# A nanobody against ribosomal protein bS16

The surface covered by this nanobody was a set of strands flanked by loops, one of them rich in glycine and basic residues. It belongs to bS16, a protein of the small ribosomal subunit, here from the Terrabacteria group. All structures and outcomes below were computed, so they reflect a model's scoring of the interface and are not measurements of binding.

Target sequence: MAVKLRLKRIGGRQKPFYRIVAADSRSPRDGKFIEMIGTYNPVKGKDEINIDEEKALKWLNNGAEVTDTVRNIFSRKGIMEKYANSKTKASKKEVKKD

Starting nanobody: QVQLQESGGGLEQPGGSLRLSCATSGVTGRIDVIGWYRQAPGKQRELVATFIRGQGPDYADFVEGRFTISRDNAKNTVYLQMNGLRPEDTAVYYCHALILPYSTGRLDDYWGQGTQVTVSS

Backbone model:
């Protein structure tokens, strides 16, 4: 099963408020998702972002594909940097010892 | 400790009206979203109406002006006034909230147990 991290709108067409979700990449039409990772509220003049960092890193480590919008949000919150650093440290540990 | 308790469901004739209530308790946090979903047999749960923090009420297209969501913050209660009921409105109606508890800081979804609405001629 291919998993994608993407936005899913909570409100109707004119009321943007988004979940950041892990979802099966094959079912975008249904709007079903596996897990909520956070929310993105594009509020007038101030974007509001709330992310469960543990869930975000879990899905990244599991190889989930990330949409450009979610990647940007994760980068703004420092999550992509933490993910990159954790991969580098894990690779060094495996090469040197157990 | 967050609890959402629905009431007001029942049996109605087409064109009739019902008012659903969702009493919230144990909320010591920020409510970002609160409203109503429904699920008919064999179908997926779908949004009916909701309040989103910083915005006015929002409705699914199928509501077509027949339902009105309202809230009484003093009573911690959200209502769904359902007018012009149709057989297609037959479903279990669930209260839903997206809440950030001050004590945990963990944003999560909360659901009520559901209340049955049946519309038949």
């Amino acid at each position: 099963m291919a998993v994608k991290l993407r936005l899913k709108r909570i409100g109707g067409r004119q009321k943007p408020f988004y979940r950041i979700v892990a979802a099966d990449s094959r079912s975008p039409r249904d709007g079903k998702f596996i897990e909520m990772i956070g929310t993105y509220n594009p509020v007038k003049g101030k974007d509001e972002i709330n992310i469960d960092e543990e869930k975000a890193l879990k899905w990244l480590n599991n190889g989930a594909e990330v949409t450009d919008t979610v990647r940007n949000i994760f980068s703004r919150k420092g999550i992509m940097e933490k993910y990159a650093n954790s991969k580098t440290k894990a690779s060094k540990k495996e090469v040197k010892k157990d | 400790q967050v609890q959402l308790q629905e009431s007001g469901g029942g049996l109605e004739q087409p064109g009739g009206s019902l008012r659903l209530s969702c009493a919230t308790s144990g909320v010591t946090g920020r409510i970002d979203v609160i409203g109503w979903y429904r699920q008919a047999p064999g179908k997926q749960r779908e949004l009916v109406a909701t309040f989103i923090r910083g915005q006015g009420p929002d409705y699914a297209d199928f509501v077509e002006g027949r339902f009105t969501i309202s809230r009484d913050n003093a009573k911690n209660t959200v209502y769904l006034q359902m007018n012009g009921l149709r057989p297609e409105d037959t479903a279990v109606y669930y209260c839903h909230a997206l809440i950030l508890p001050y004590s945990t800081g963990r944003l999560d979804d909360y659901w009520g147990q559901g209340t049955q609405v049946t519309v038949s001629s």

Numbering runs sequentially along each chain, without an antibody scheme. In the starting model, the binder's CDR2 lay along the target's loop around Lys15, CDR1 met target Ile10 and Phe17, and CDR3 reached across the strands. Each design made one replacement in the running best, initially this starting nanobody.

## 1. Gly56→Ala

Gly56→Ala, in CDR2, left predicted binding about level and was not kept. Alanine, like glycine, only grazed the target's Lys15. Elsewhere, binder Arg106 gained salt bridges to target Asp52 and Glu54, without a net benefit.

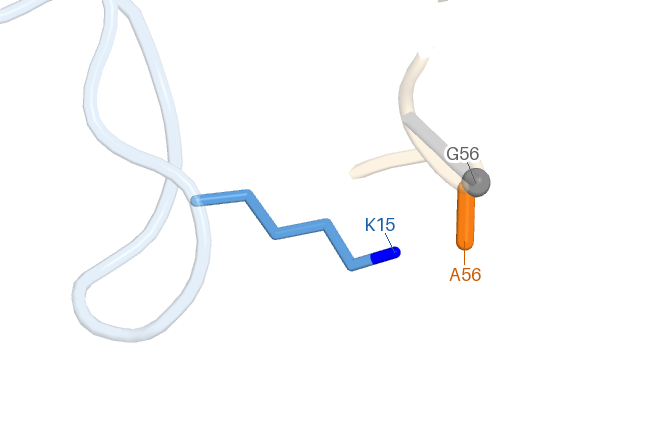
Gly56→Ala beside target Lys15, with the old side chain in gray, the new one in orange and the target in blue. In every panel, a dashed line is a polar contact in that particular model; the description keeps to bonds found in a majority of the models.

## 2. Asp109→Tyr

Asp109→Tyr, in CDR3, made a far poorer predicted binder and was discarded. The aspartate had formed a salt bridge with Arg19 on a target strand, whereas the variant could not be docked with confidence. A bulky, neutral ring presumably could not stand in for that charge pair.

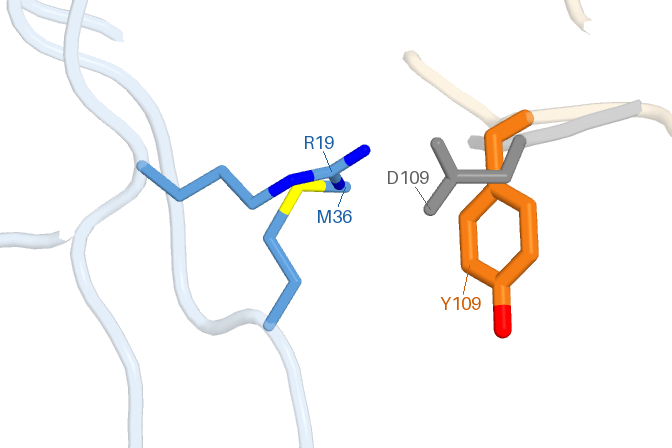
Asp109→Tyr laid onto the earlier design's pose, with target Arg19 and Met36.

## 3. Asp108→Ser

Asp108→Ser, also in CDR3, came out about even in the prediction, so the running best stood. Aspartate had brushed target Met36, and serine made no lasting contact. The binder's Arg106 salt bridges appeared again and its Leu107 settled against target Asn50, to little overall effect.

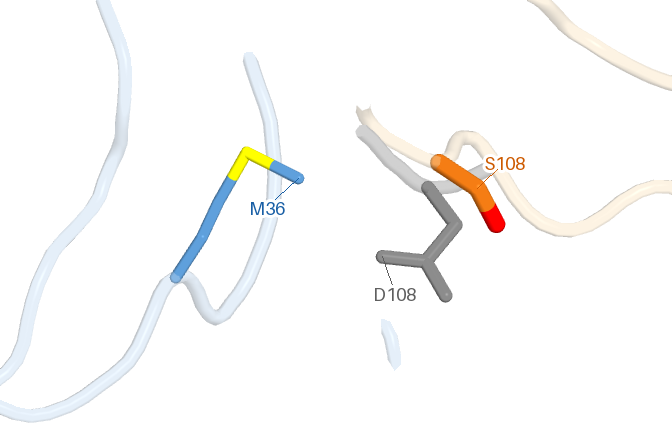
Asp108→Ser near target Met36.

## 4. Gly54→Glu

Gly54→Glu, in CDR2, was predicted to boost binding and became the running best. Glycine had made no consistent contact, but glutamate lay against target Val43 and formed a salt bridge with Lys46, both loop residues. This apparently outweighed having the like charge of target Glu48 nearby. Binder Pro57 also gained a backbone hydrogen bond to target Lys15, and binder Asp58 bonded to the backbone of target Gln14 and Lys15.

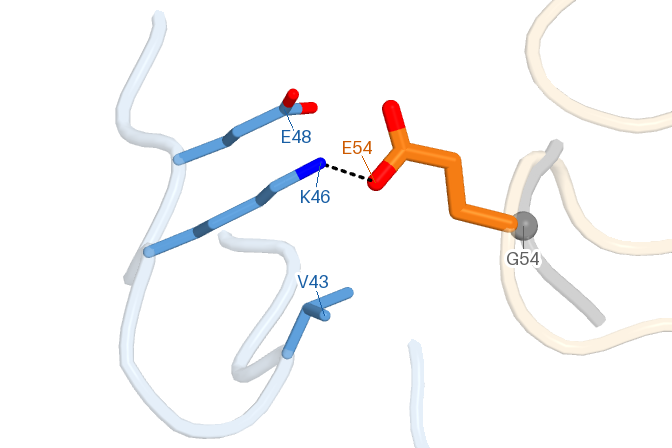
Gly54→Glu with target Val43, Lys46 and Glu48.

## 5. Ile52→Trp

Ile52→Trp, in CDR2, fell far behind in the prediction and was dropped. Isoleucine had rested against target Lys15 and Phe17, while tryptophan yielded no reliable pose. The indole was probably too large for the space between them.

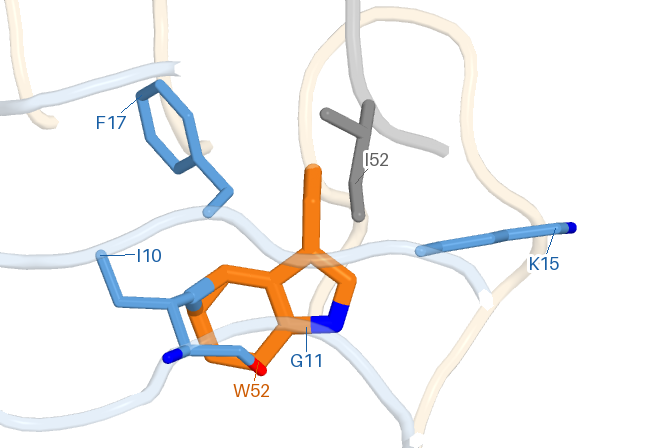
Ile52→Trp with target Ile10, Gly11, Lys15 and Phe17.

## 6. Gln55→Leu

Gln55→Leu, in CDR2, was inferior by the score and was set aside. Glutamine had hydrogen-bonded to the target's Pro16 backbone and to Asn41, and its own backbone had bonded to Lys15. Leucine leaned on Lys15 and Pro16 but made none of these bonds. Binder Arg53 and Asp58 lost hydrogen bonds too, suggesting that the amide helped seat the whole loop.

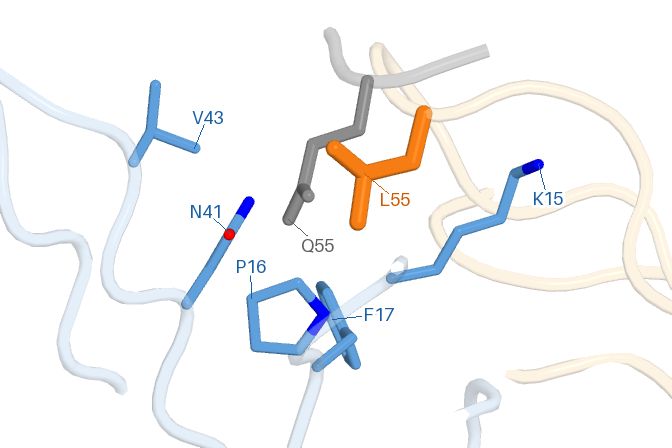
Gln55→Leu with target Lys15, Pro16, Phe17, Asn41 and Val43.

## 7. Gly56→Ser

Gly56→Ser was predicted to diminish binding and was not retained. Glycine had only skimmed target Lys15, yet serine left the pose uncertain. So slight a contact does not explain the loss, particularly as alanine had been tolerated in the starting nanobody.

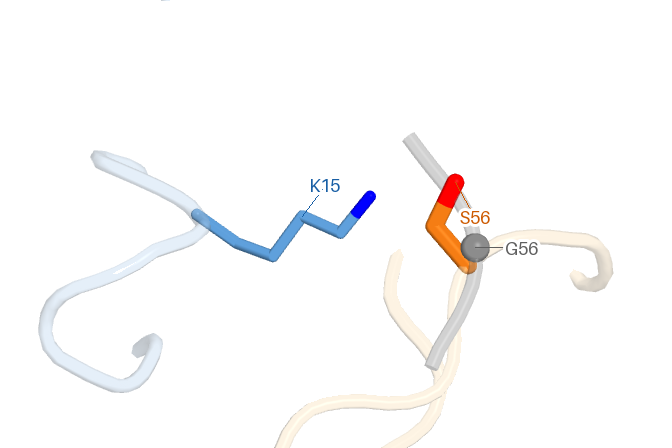
Gly56→Ser beside target Lys15.

## 8. Gly56→Glu

Gly56→Glu gave a poorer predicted binder, and glycine stayed. Although a carboxylate could in principle pair with target Lys15, no dependable pose emerged. This spot in CDR2 may accept nothing larger or more polar than a methyl group, though alanine was tested only before the binder acquired Glu54.

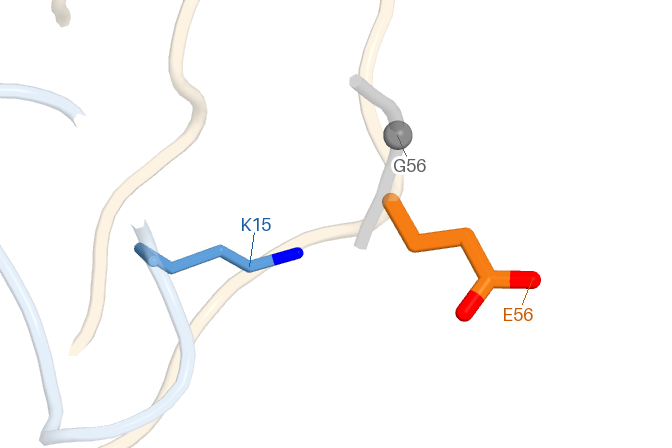
Gly56→Glu beside target Lys15.

## 9. Ile52→Phe

Ile52→Phe was far inferior by the score and was rejected. Isoleucine's packing against target Lys15 and Phe17 again gave way to an uncertain pose. Phenylalanine is as hydrophobic as isoleucine, so bulk and shape were the likely problem, as with tryptophan.

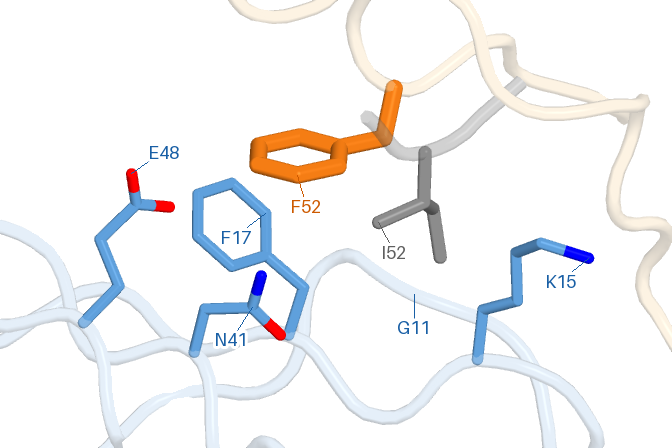
Ile52→Phe with target Gly11, Lys15, Phe17, Asn41 and Glu48.

## 10. Pro57→Glu

Pro57→Glu, in CDR2, came out ahead in the prediction and joined the binder's Glu54 in the running best. Both residues made a backbone hydrogen bond to target Lys15, and no new salt bridge appeared, so the contacts leave the gain unexplained. A freer backbone, or extra negative charge near a basic loop, may have helped.

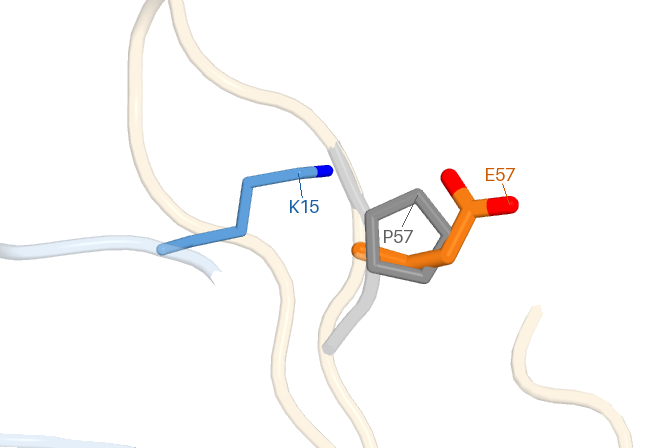
Pro57→Glu beside target Lys15.

## 11. Leu107→Ala

Leu107→Ala, in CDR3, produced a better predicted binder and was carried forward. Leucine had pressed against target Thr39 and Asn50, whereas alanine only lightly touched these and Met36. Binder Asp32 also came near the like charge of target Glu48. Neither change accounts for the gain, but perhaps a smaller side chain let CDR3 sit more easily over these polar strand residues.

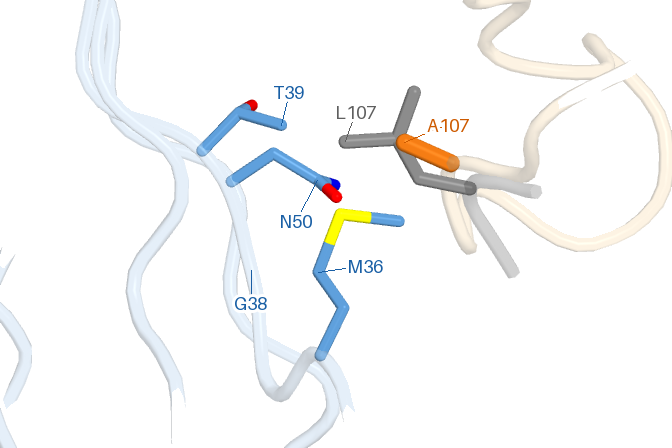
Leu107→Ala with target Met36, Gly38, Thr39 and Asn50.

## 12. Asp108→Asn

Asp108→Asn made little difference by the score and was not adopted. Both side chains merely grazed target Met36. As with serine, losing the charge seemed harmless at a position with no basic partner.

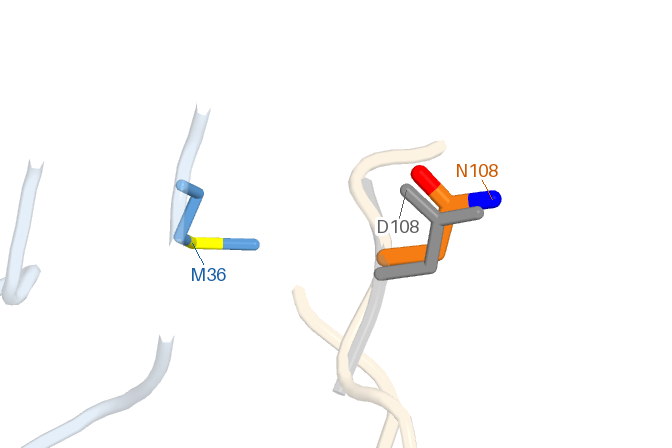
Asp108→Asn near target Met36.

## 13. Asp109→Trp

Asp109→Trp was predicted to diminish binding sharply and was abandoned. The carboxylate that paired with target Arg19 was gone, and the binder could no longer be placed reliably. Both aromatic replacements here removed charge and added bulk, so either effect could have been responsible.

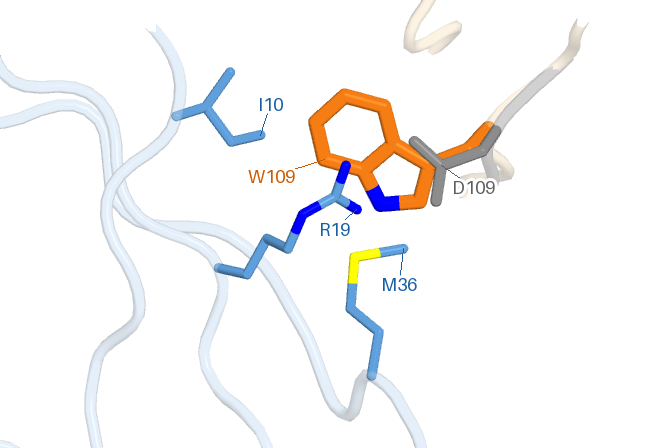
Asp109→Trp laid onto the earlier design's pose, with target Ile10, Arg19 and Met36.

## 14. Ile52→Val

Ile52→Val finished roughly level in the prediction, and isoleucine remained. Valine preserved the packing against target Lys15 and Phe17. Set beside the two aromatic rings, it suggested a snug site suited to a compact, branched aliphatic side chain.

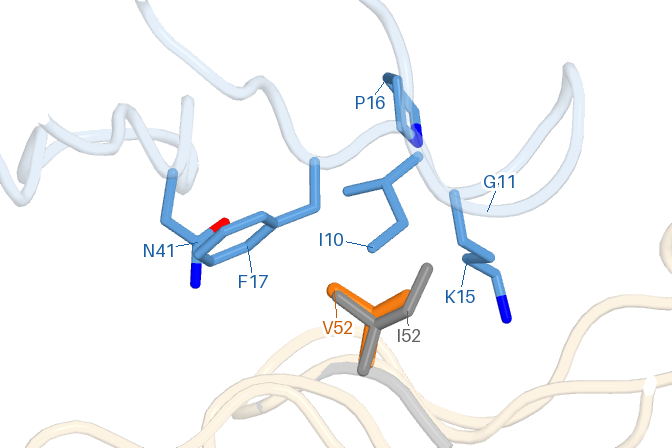
Ile52→Val with target Ile10, Gly11, Lys15, Pro16, Phe17 and Asn41.

## 15. Gln55→Met

Gln55→Met came out behind in the prediction and was not kept. Methionine lay against target Lys15, Pro16 and Phe17 but, like leucine, made none of glutamine's hydrogen bonds. Binder Arg53 lost its backbone bond to target Asn41, and binder Glu54 its salt bridge to target Lys46. Nonpolar contact seemed a poor substitute for the amide.

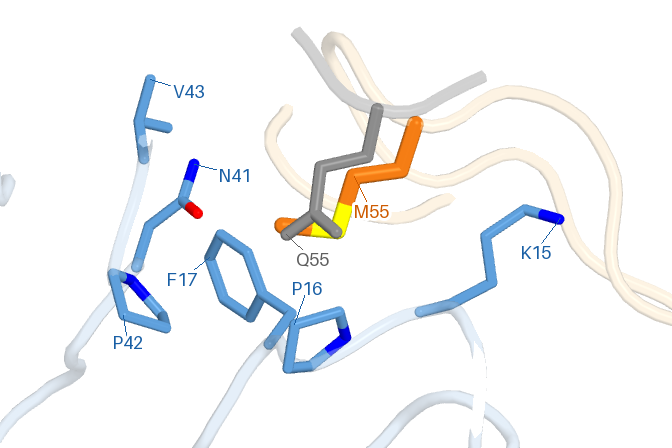
Gln55→Met with target Lys15, Pro16, Phe17, Asn41, Pro42 and Val43.

## 16. Gln55→Asp

Gln55→Asp made a much poorer predicted binder, leaving the running best unchanged. Aspartate kept none of glutamine's contacts, and the binder's Arg53, Glu54 and Glu57 lost their links to target Asn41, Lys46 and Lys15, respectively. Being shorter and lacking a side-chain hydrogen-bond donor, it probably could supply neither the bonding nor the packing that leucine and methionine had retained.

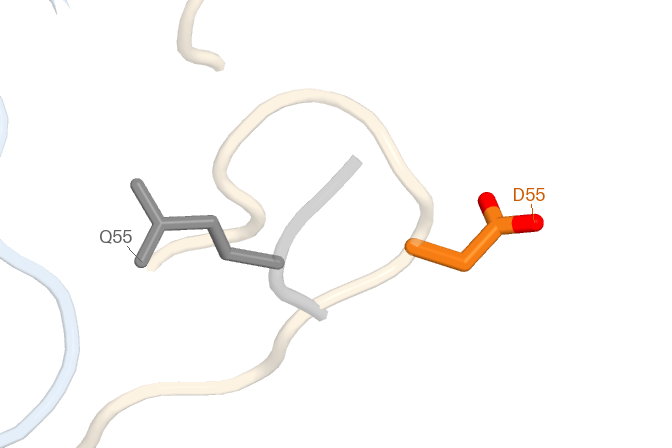
Gln55→Asp with the old binder laid onto the new pose, where no target residue was close enough to be drawn.

## What this target wants from a binder

The best design overall carried Gly54→Glu, Pro57→Glu and Leu107→Ala. It was a far better predicted binder than the starting nanobody, although its modelled interface was only moderately confident.

Final sequence: QVQLQESGGGLEQPGGSLRLSCATSGVTGRIDVIGWYRQAPGKQRELVATFIREQGEDYADFVEGRFTISRDNAKNTVYLQMNGLRPEDTAVYYCHALILPYSTGRADDYWGQGTQVTVSS

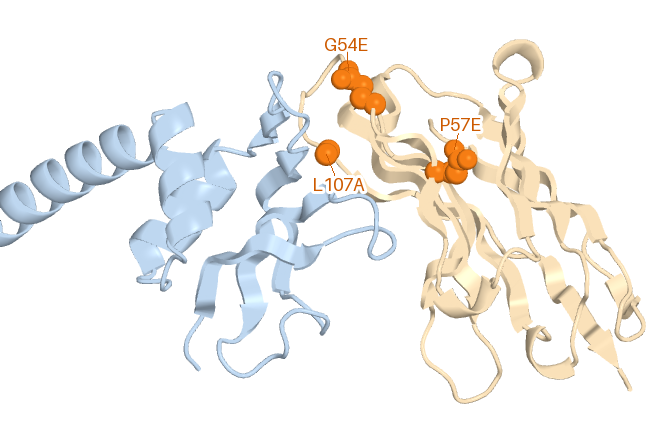
The whole final complex, with the target in pale blue, the binder in pale orange and the side chains that differ from the start as orange spheres.

The predictions favored an interface carried largely by the binder's CDR2: isoleucine or valine at 52 against target Lys15 and Phe17, glutamine at 55 bonding to target Pro16 and Asn41, and glutamate at 54 reaching target Lys46. Glutamate also did better than proline at binder position 57. Binder Asp58 bonded to the target loop's backbone and Arg53 paired with target Glu48, though neither was varied.

In CDR3, the predictions favored keeping Asp109 opposite target Arg19 and preferred alanine to leucine at 107, while 108 accepted either small polar replacement. They argued against aromatic rings at binder positions 52 and 109, serine or glutamate at 56, and leucine, methionine or especially aspartate at 55. Negative charge thus appeared to suit this basic surface only at particular positions, and added hydrophobic bulk brought no predicted gain.